# Editing a minibinder against a FimD/PapC C-terminal domain

The target is a FimD/PapC C-terminal domain-containing protein from *Escherichia albertii*.

Target sequence: MLITSSYAGEVLPFGADVFDEDNVHVGTVTQGSVIYARVRNPQGILSVKWGDSAGTSCKVRYILMPGMENSDKQMIPQQFKTVCAI

Starting binder sequence: SSMMAIMQMVMIPIQFLQNMKPKDPRKRERIKRKFQRLLRKIERGELSREEAEEELRELMAEFVEMLREDKNYRKYAELFEKQFDDVMQ

Folding the sequences together gives this model.
């Protein structure tokens, strides 16, 4: 799954870590403020973290689009745009 | 909930509506345009958080109803309701 996202109108830090609701590392932020993540559930909340201080994380909600749910056979990433919420 | 969380729950339906194969294309387009108008109002600072929540609640109910009426999309209605309820708590 690819999510183009921003934090408070700014790009997400390159290389930031992405965690699911169980605190499992599921992805990273790549060039252009893009979250690349492999998720196990059809909907959820991701935490994007780039530090240990207050204000160094944000959350992104997702719902997998039609036809791309949790299929190992379908390795085509879904893309959508959103904002990363504090 | 924050205005940013509300924006998430507006932006996701727009993109879902763009990518679905609707049973009723005119209804899909009408609902998508309503979400787009809501997003523009939020981006322009024209709504308080409470006003945005009320508009989102009404529009989400309409969107979820449309999903339920289509057997190919009925399961997504539950996913959107779960996320919406979480944002509103």
């Amino acid at each position: 799954m690819l999510i183009t996202s921003s934090y408070a109108g700014e790009v997400l830090p390159f290389g930031a870590d992405v965690f699911d609701e169980d605190n499992v590392h599921v992805g990273t932020v790549t060039q252009g403020s893009v979250i690349y993540a492999r998720v196990r559930n059809p909907q959820g909340i991701l935490s994007v973290k780039w530090g240990d201080s207050a204000g160094t994380s944000c959350k992104v909600r997702y719902i997998l689009m039609p036809g791309m749910e949790n299929s190992d056979k379908q390795m085509i990433p879904q893309q959508f745009k959103t904002v990363c919420a504090i | 909930s924050s205005m940013m969380a509300i924006m998430q729950m507006v932006m996701i339906p727009i993109q879902f509506l763009q990518n679905m194969k609707p049973k009723d294309p005119r209804k899909r387009e009408r609902i998508k345009r309503k979400f787009q108008r809501l997003l523009r109002k939020i981006e322009r600072g024209e709504l308080s958080r409470e006003e945005a929540e009320e508009e989102l609640r009404e529009l989400m109910a309409e969107f979820v109803e449309m999903l339920r009426e289509d057997k190919n999309y009925r399961k997504y209605a539950e996913l959107f309701e779960k996320q919406f309820d979480d944002v509103m708590q």

All structures and binding effects described here are predicted by computation, and none has been measured.

## Phe80Ala

Binder Phe80, in helix 4, rests against target Ile63. Cutting it back to alanine reduces predicted binding. Ala80 hardly reaches Ile63, so the loss of nonpolar cover over this strand residue is the likely cause. The starting design remains the current lead.

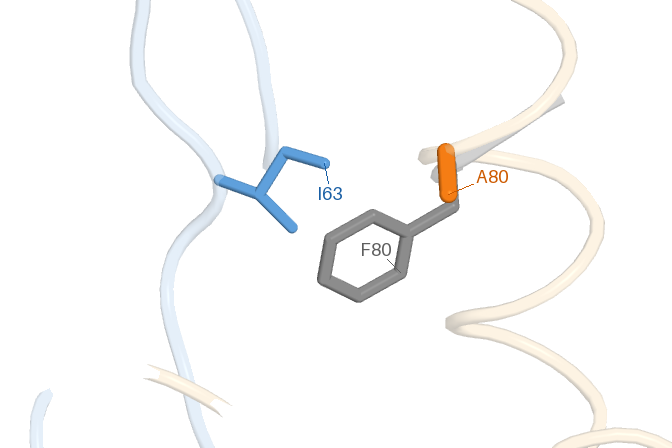
Phe80Ala beside target Ile63, with the old side chain in gray, the new one in orange and target residues in blue. Only one of the repeated predictions is pictured each time, with dashes for its possible hydrogen bonds; the description keeps to bonds found in a majority of the models.

## Ile12Ala

In helix 1, binder Ile12 lies against target Arg61 and Ile63. With alanine in its place, predicted affinity decreases, and the edit is dropped. Ala12 makes no lasting contact, and binder Gln83 also loses its hold on target Arg61 and the Gly44 backbone. A bulky residue here appears both to fill space and to support neighboring polar contacts.

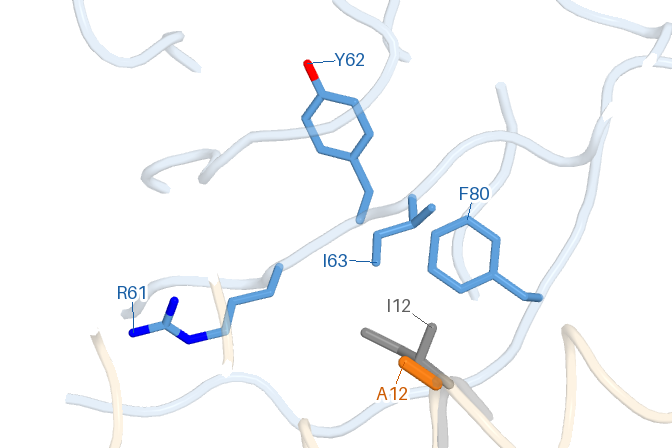
Ile12Ala with target Arg61, Tyr62, Ile63 and Phe80.

## Ile12Lys, Leu79Ile and Lys82Thr

This mutant changes binder Ile12, which touches target Arg61 and Ile63; Leu79, which touches target Pro42, Gln43 and Ile63; and Lys82, which touches target Gln43. It is expected to be a much weaker binder and is set aside. No reliable bound arrangement emerges. A positive charge beside target Arg61 is a plausible problem, but the three effects cannot be separated.

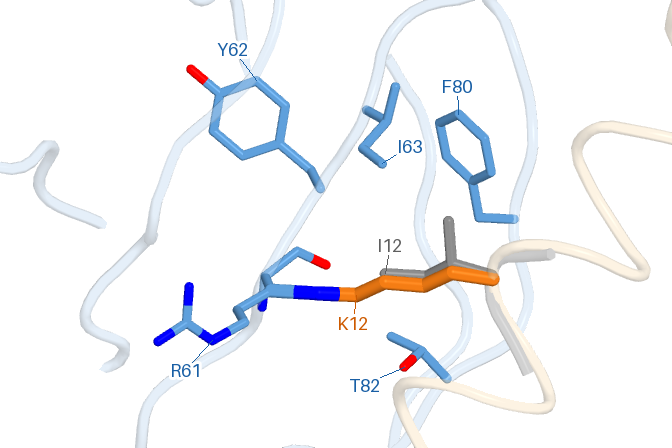
Ile12Lys with target Arg61, Tyr62, Ile63, Phe80 and Thr82.

## Ile12Leu

Leucine has the same size as binder Ile12, the neighbor of target Arg61 and Ile63, but branches farther from the backbone. Predicted binding is improved, and this mutant becomes the current lead. Leu12 keeps both contacts and adds target Phe80. Its shape probably fits the site better, and leucine is also generally more comfortable in a helix.

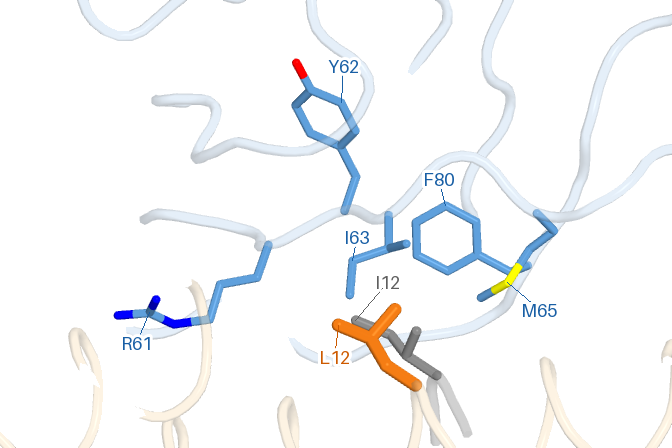
Ile12Leu with target Arg61, Tyr62, Ile63, Met65 and Phe80.

## Leu79His

Histidine replaces binder Leu79, which sits against target Pro42, Gln43 and Ile63. Predicted binding is essentially unchanged, so leucine stays. His79 reaches the same three residues. Elsewhere, binder Tyr76 gains contact with target Met65, while binder Gln83 loses a hydrogen bond to the target Tyr62 backbone. This partly polar site seems to accept more than one kind of side chain.

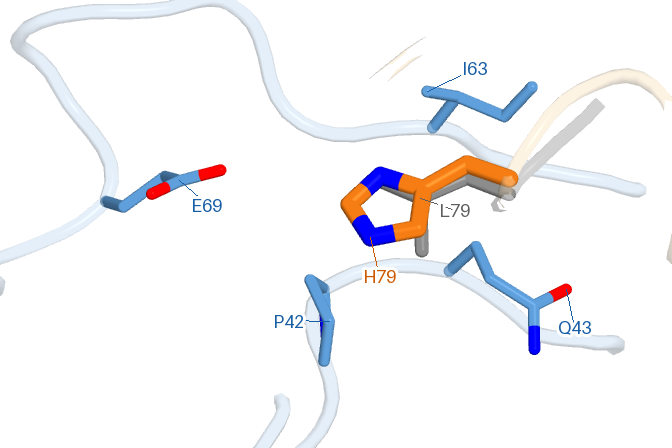
Leu79His with target Pro42, Gln43, Ile63 and Glu69.

## Gln8Thr

Binder Gln8, in helix 1, hydrogen-bonds to the backbone of target Lys59 and Val83, and both bonds to and leans on target Arg61. Substituting threonine sharply decreases predicted affinity, and Gln8 is kept. Thr8 still touches Arg61 but forms none of those hydrogen bonds, and binder Met4 and Leu79 lose some contacts too. Threonine is polar, but probably too short to bridge the two target strands.

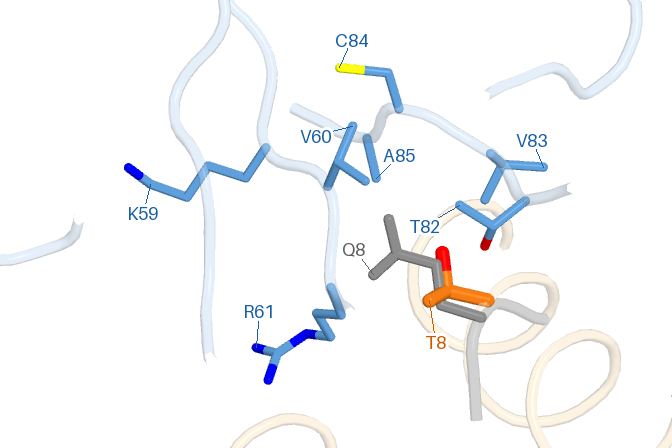
Gln8Thr with target Lys59 to Arg61 and Thr82 to Ala85.

## Met4Val, Ala5Leu and Gln8Phe

These edits fall close together in helix 1. Binder Met4 touches target Val83 and Ala85, Ala5 grazes target Arg61 and Ala85, and Gln8 supplies the bridging hydrogen bonds. Predicted binding is far weaker, and the mutant is discarded. Its position on the target is uncertain. Phenylalanine cannot reproduce the bonds of Gln8, although the other edits may also contribute.

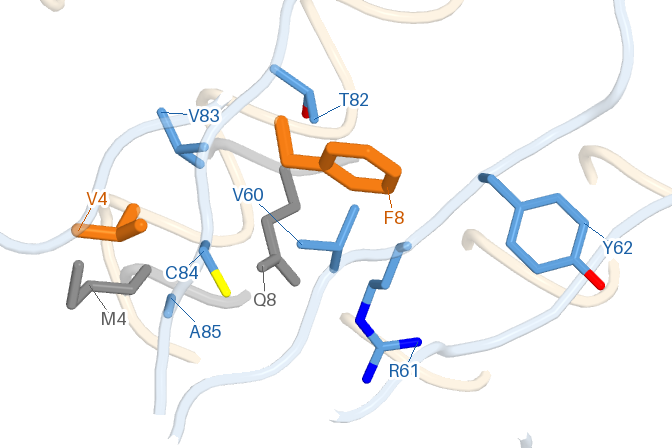
Gln8Phe and Met4Val with target Val60 to Tyr62 and Thr82 to Ala85.

## Phe16Leu

Binder Phe16 meets the target loop at Met65 and Pro66. Exchanging it for leucine leaves predicted binding about the same, and the current lead stands. Leu16 touches both residues, which suggests that this contact needs nonpolar surface but not necessarily a ring.

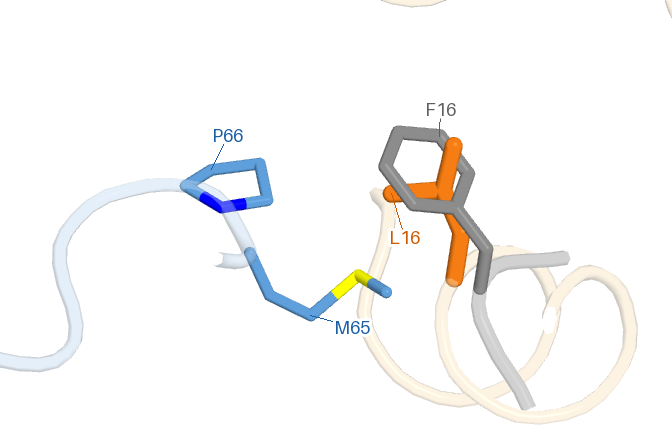
Phe16Leu with target Met65 and Pro66.

## Phe16Trp

Tryptophan puts a larger ring system where binder Phe16 contacts target Met65 and Pro66. Predicted affinity increases, making this the current lead. Trp16 spreads across target Ile63, Leu64, Met65 and Pro66 and hydrogen-bonds to the Ile63 backbone. Binder Asn19 also picks up target Met65, although binder Met4 lets go of target Val83. The gain probably comes from broader coverage and the indole NH, a donor that both phenylalanine and leucine lack.

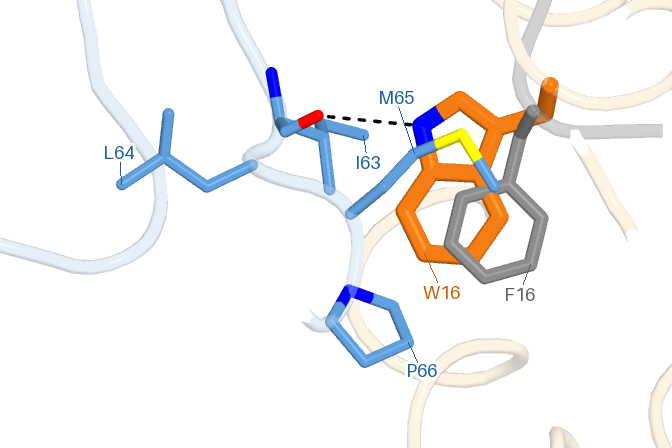
Phe16Trp with target Ile63, Leu64, Met65 and Pro66.

## Leu79Met

In the current lead, binder Leu79 touches target Gln43 and Ile63. Flexible methionine makes no appreciable difference to predicted binding and is not adopted. Met79 additionally reaches target Pro42, and binder Tyr73 meets target Pro66. As with histidine, the position seems tolerant, and added contacts need not bring a predicted gain.

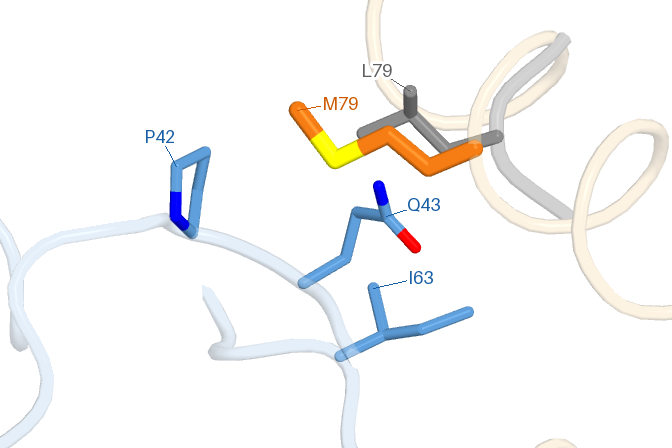
Leu79Met with target Pro42, Gln43 and Ile63.

## Gln8Leu, Trp16Ile and Gln83Thr

Three hydrogen-bonding binder residues change together. Gln8 bonds to target Lys59, Arg61 and Val83, Trp16 to the target Ile63 backbone, and Gln83 to target Gln43 and the Tyr62 backbone. Predicted binding is greatly reduced, so none of the edits is retained. No dependable complex is obtained. Disturbing so many polar links at once probably explains the result, but each edit's share is unknown.

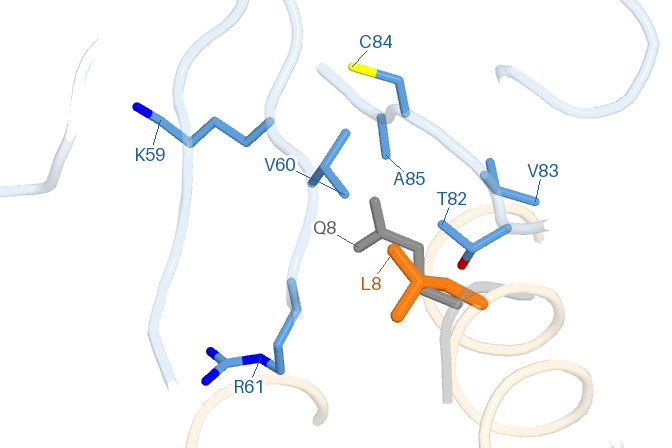
Gln8Leu with target Lys59 to Arg61 and Thr82 to Ala85.

## Gln8Lys

Lysine offers a long, positively charged side chain in place of binder Gln8, which links target Arg61 and the backbone of Lys59 and Val83. The mutant is expected to be a far weaker binder, and the current lead is kept. The prediction settles on no convincing placement. Length alone seems insufficient: an amide both donates and accepts hydrogen bonds, whereas lysine only donates and may be repelled by Arg61.

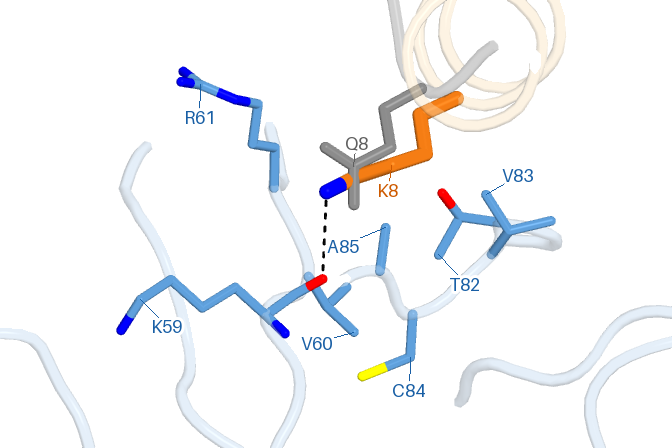
Gln8Lys with target Lys59 to Arg61 and Thr82 to Ala85.

## Gln15Gly, Phe80Met and Gln83Glu

Binder Gln15 lies against target Phe80. Binder Phe80 and Gln83 both touch target Ile63, and Gln83 also bonds to target Gln43 and the Tyr62 backbone. With all three replaced, predicted affinity decreases steeply, and the mutant is abandoned.

Gly15 only brushes target Phe80, while Met80 keeps its contact. Glu83 trades the glutamine's hydrogen bonds for a salt bridge to target Arg61, and binder Asp86 loses its own bridge to that arginine. The new ion pair thus seems merely to displace an old one. Glycine may also loosen helix 1, and no single edit can be blamed.

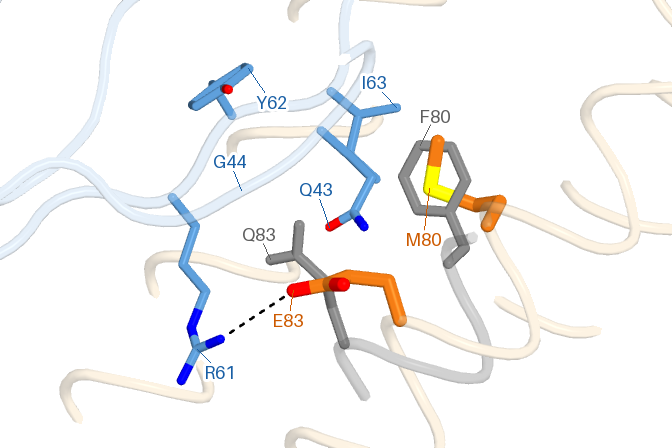
Gln83Glu and Phe80Met with target Gln43, Gly44, Arg61, Tyr62 and Ile63.

## Met4Ala, Ala5Gln and Leu47Ile

Binder Met4 contacts target Ala85, Ala5 only skims it, and Leu47, in a binder loop, has no persistent target contact. Predicted binding is stronger with these three edits, and all pass into the current lead. Ala4 still touches Ala85, Gln5 lightly approaches target Arg61 and Ala85, and Ile47 remains uninvolved. Binder Tyr73 gains contact with target Pro66. These small shifts do not explain the improvement, and no edit can be credited individually.

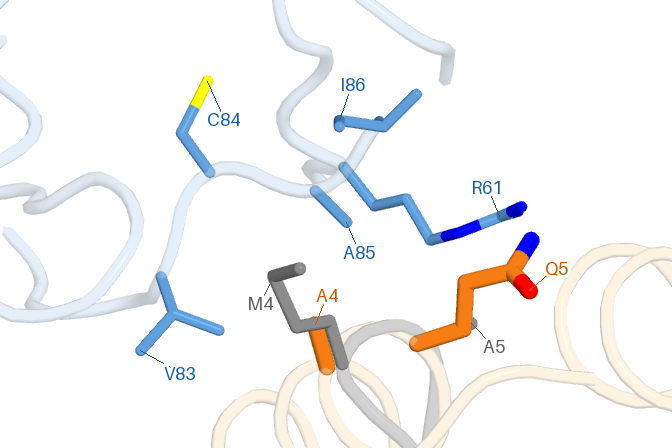
Met4Ala and Ala5Gln with target Arg61 and Val83 to Ile86.

## Lys82Asp

This edit reverses the charge of binder Lys82, which now makes only glancing contact with target Gln43. Predicted binding is practically unchanged, and lysine remains. Asp82 has no consistent partner on the target, so charge probably matters little at this peripheral position.

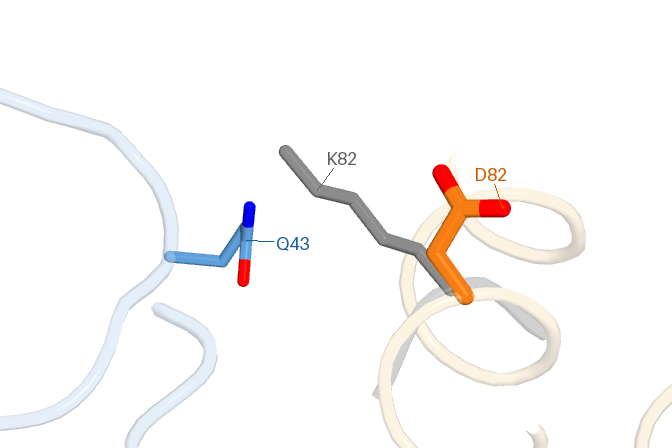
Lys82Asp beside target Gln43.

## Gln8Asp

Aspartate brings a negative charge to binder position 8, where glutamine bonds to target Arg61 and the backbone of Lys59 and Val83. Predicted binding is much weaker, and the edit is rejected. Asp8 holds on to Val83 alone and forms no salt bridge with Arg61. Binder Gln15 gains a bond to the target Lys81 backbone, apparently without compensating. Together with threonine and lysine, this suggests that the site needs both the reach and the amide of glutamine.

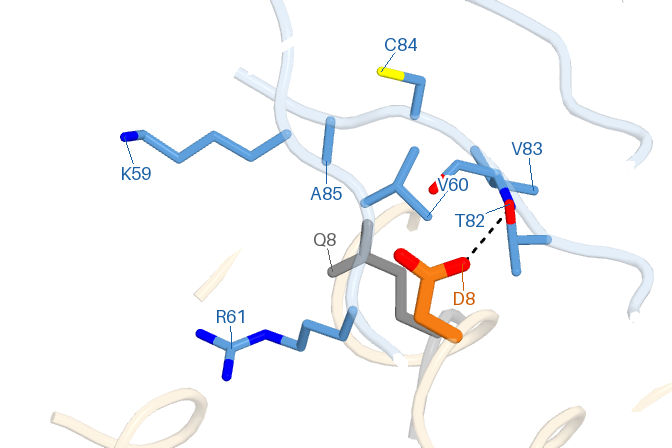
Gln8Asp with target Lys59 to Arg61 and Thr82 to Ala85.

## Asp86Asn

Binder Asp86, in helix 4, forms a salt bridge with target Arg61. When neutral asparagine takes its place, predicted affinity holds roughly steady, and the current lead keeps aspartate. Asn86 hydrogen-bonds to the same arginine, so a polar partner appears sufficient even without a charge.

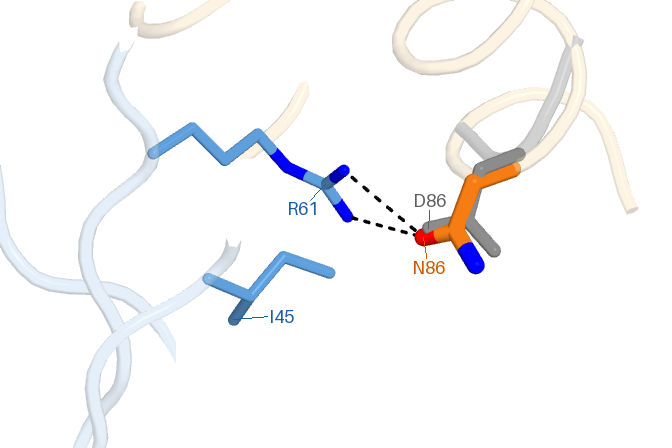
Asp86Asn with target Ile45 and Arg61.

## Ala4Tyr, Met20Leu and Phe80Leu

Binder Ala4 touches target Ala85, Met20 grazes target Met65, and Phe80 rests on target Ile63. Changing them together markedly reduces predicted binding, and the edits are not carried forward. Tyr4 reaches target Ala8, Val83 and Ala85, Leu20 meets target Pro66, and Leu80 retains Ile63. However, binder Leu12 loses target Arg61 and Tyr62, and binder Trp16 loses target Leu64. New contacts at the edges may come at the expense of the central fit, though which edit is responsible is unresolved.

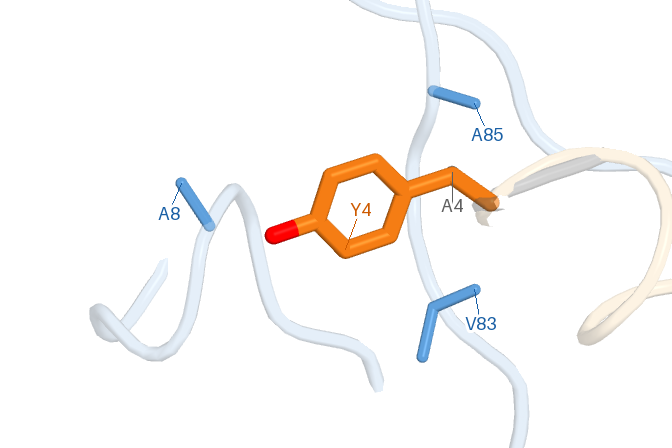
Ala4Tyr with target Ala8, Val83 and Ala85.

## The final design

The best design overall carries Met4Ala, Ala5Gln, Ile12Leu, Phe16Trp and Leu47Ile. It is expected to be a much stronger binder than the starting design, and its interface is modelled with confidence.

Final binder sequence: SSMAQIMQMVMLPIQWLQNMKPKDPRKRERIKRKFQRLLRKIERGEISREEAEEELRELMAEFVEMLREDKNYRKYAELFEKQFDDVMQ

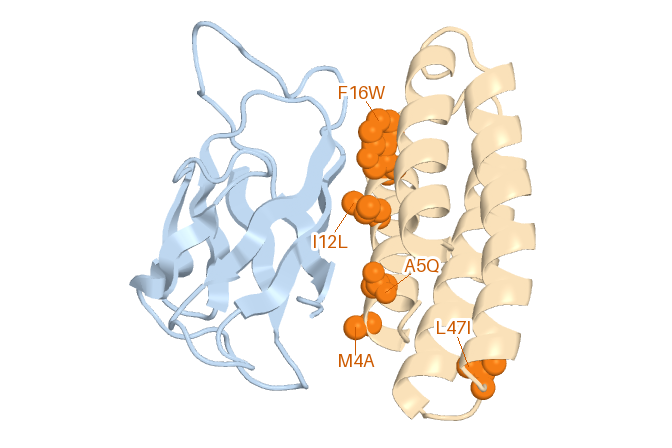
The final complex, with the target in pale blue, the binder in pale orange and side chains that differ from the start as orange spheres.

## What this target wants from a binder

The predictions favor a binder whose helices 1 and 4 converge on the target strand bearing Arg61 and Ile63. Binder position 8 is the most demanding of those tested, with glutamine linking target Arg61 and the backbone of Lys59 and Val83. Position 12 does best with leucine, which fits against target Arg61, Tyr62, Ile63 and Phe80. At position 16, tryptophan is favored, covering target Ile63 to Pro66 while donating a backbone hydrogen bond.

In helix 4, the predictions favor keeping a large nonpolar residue, phenylalanine, at binder position 80 over target Ile63. Binder Gln83 bonds to target Gln43, Gly44, Arg61 and Tyr62 and looks worth preserving, although it is never changed alone. There is more freedom at binder position 79 (leucine, histidine or methionine), position 82 (either charge) and position 86 (aspartate or asparagine).

The predictions argue against replacing binder Gln8, even with another polar residue, against shrinking positions 12 or 80 to alanine, and against accepting extra peripheral contacts when central ones are lost.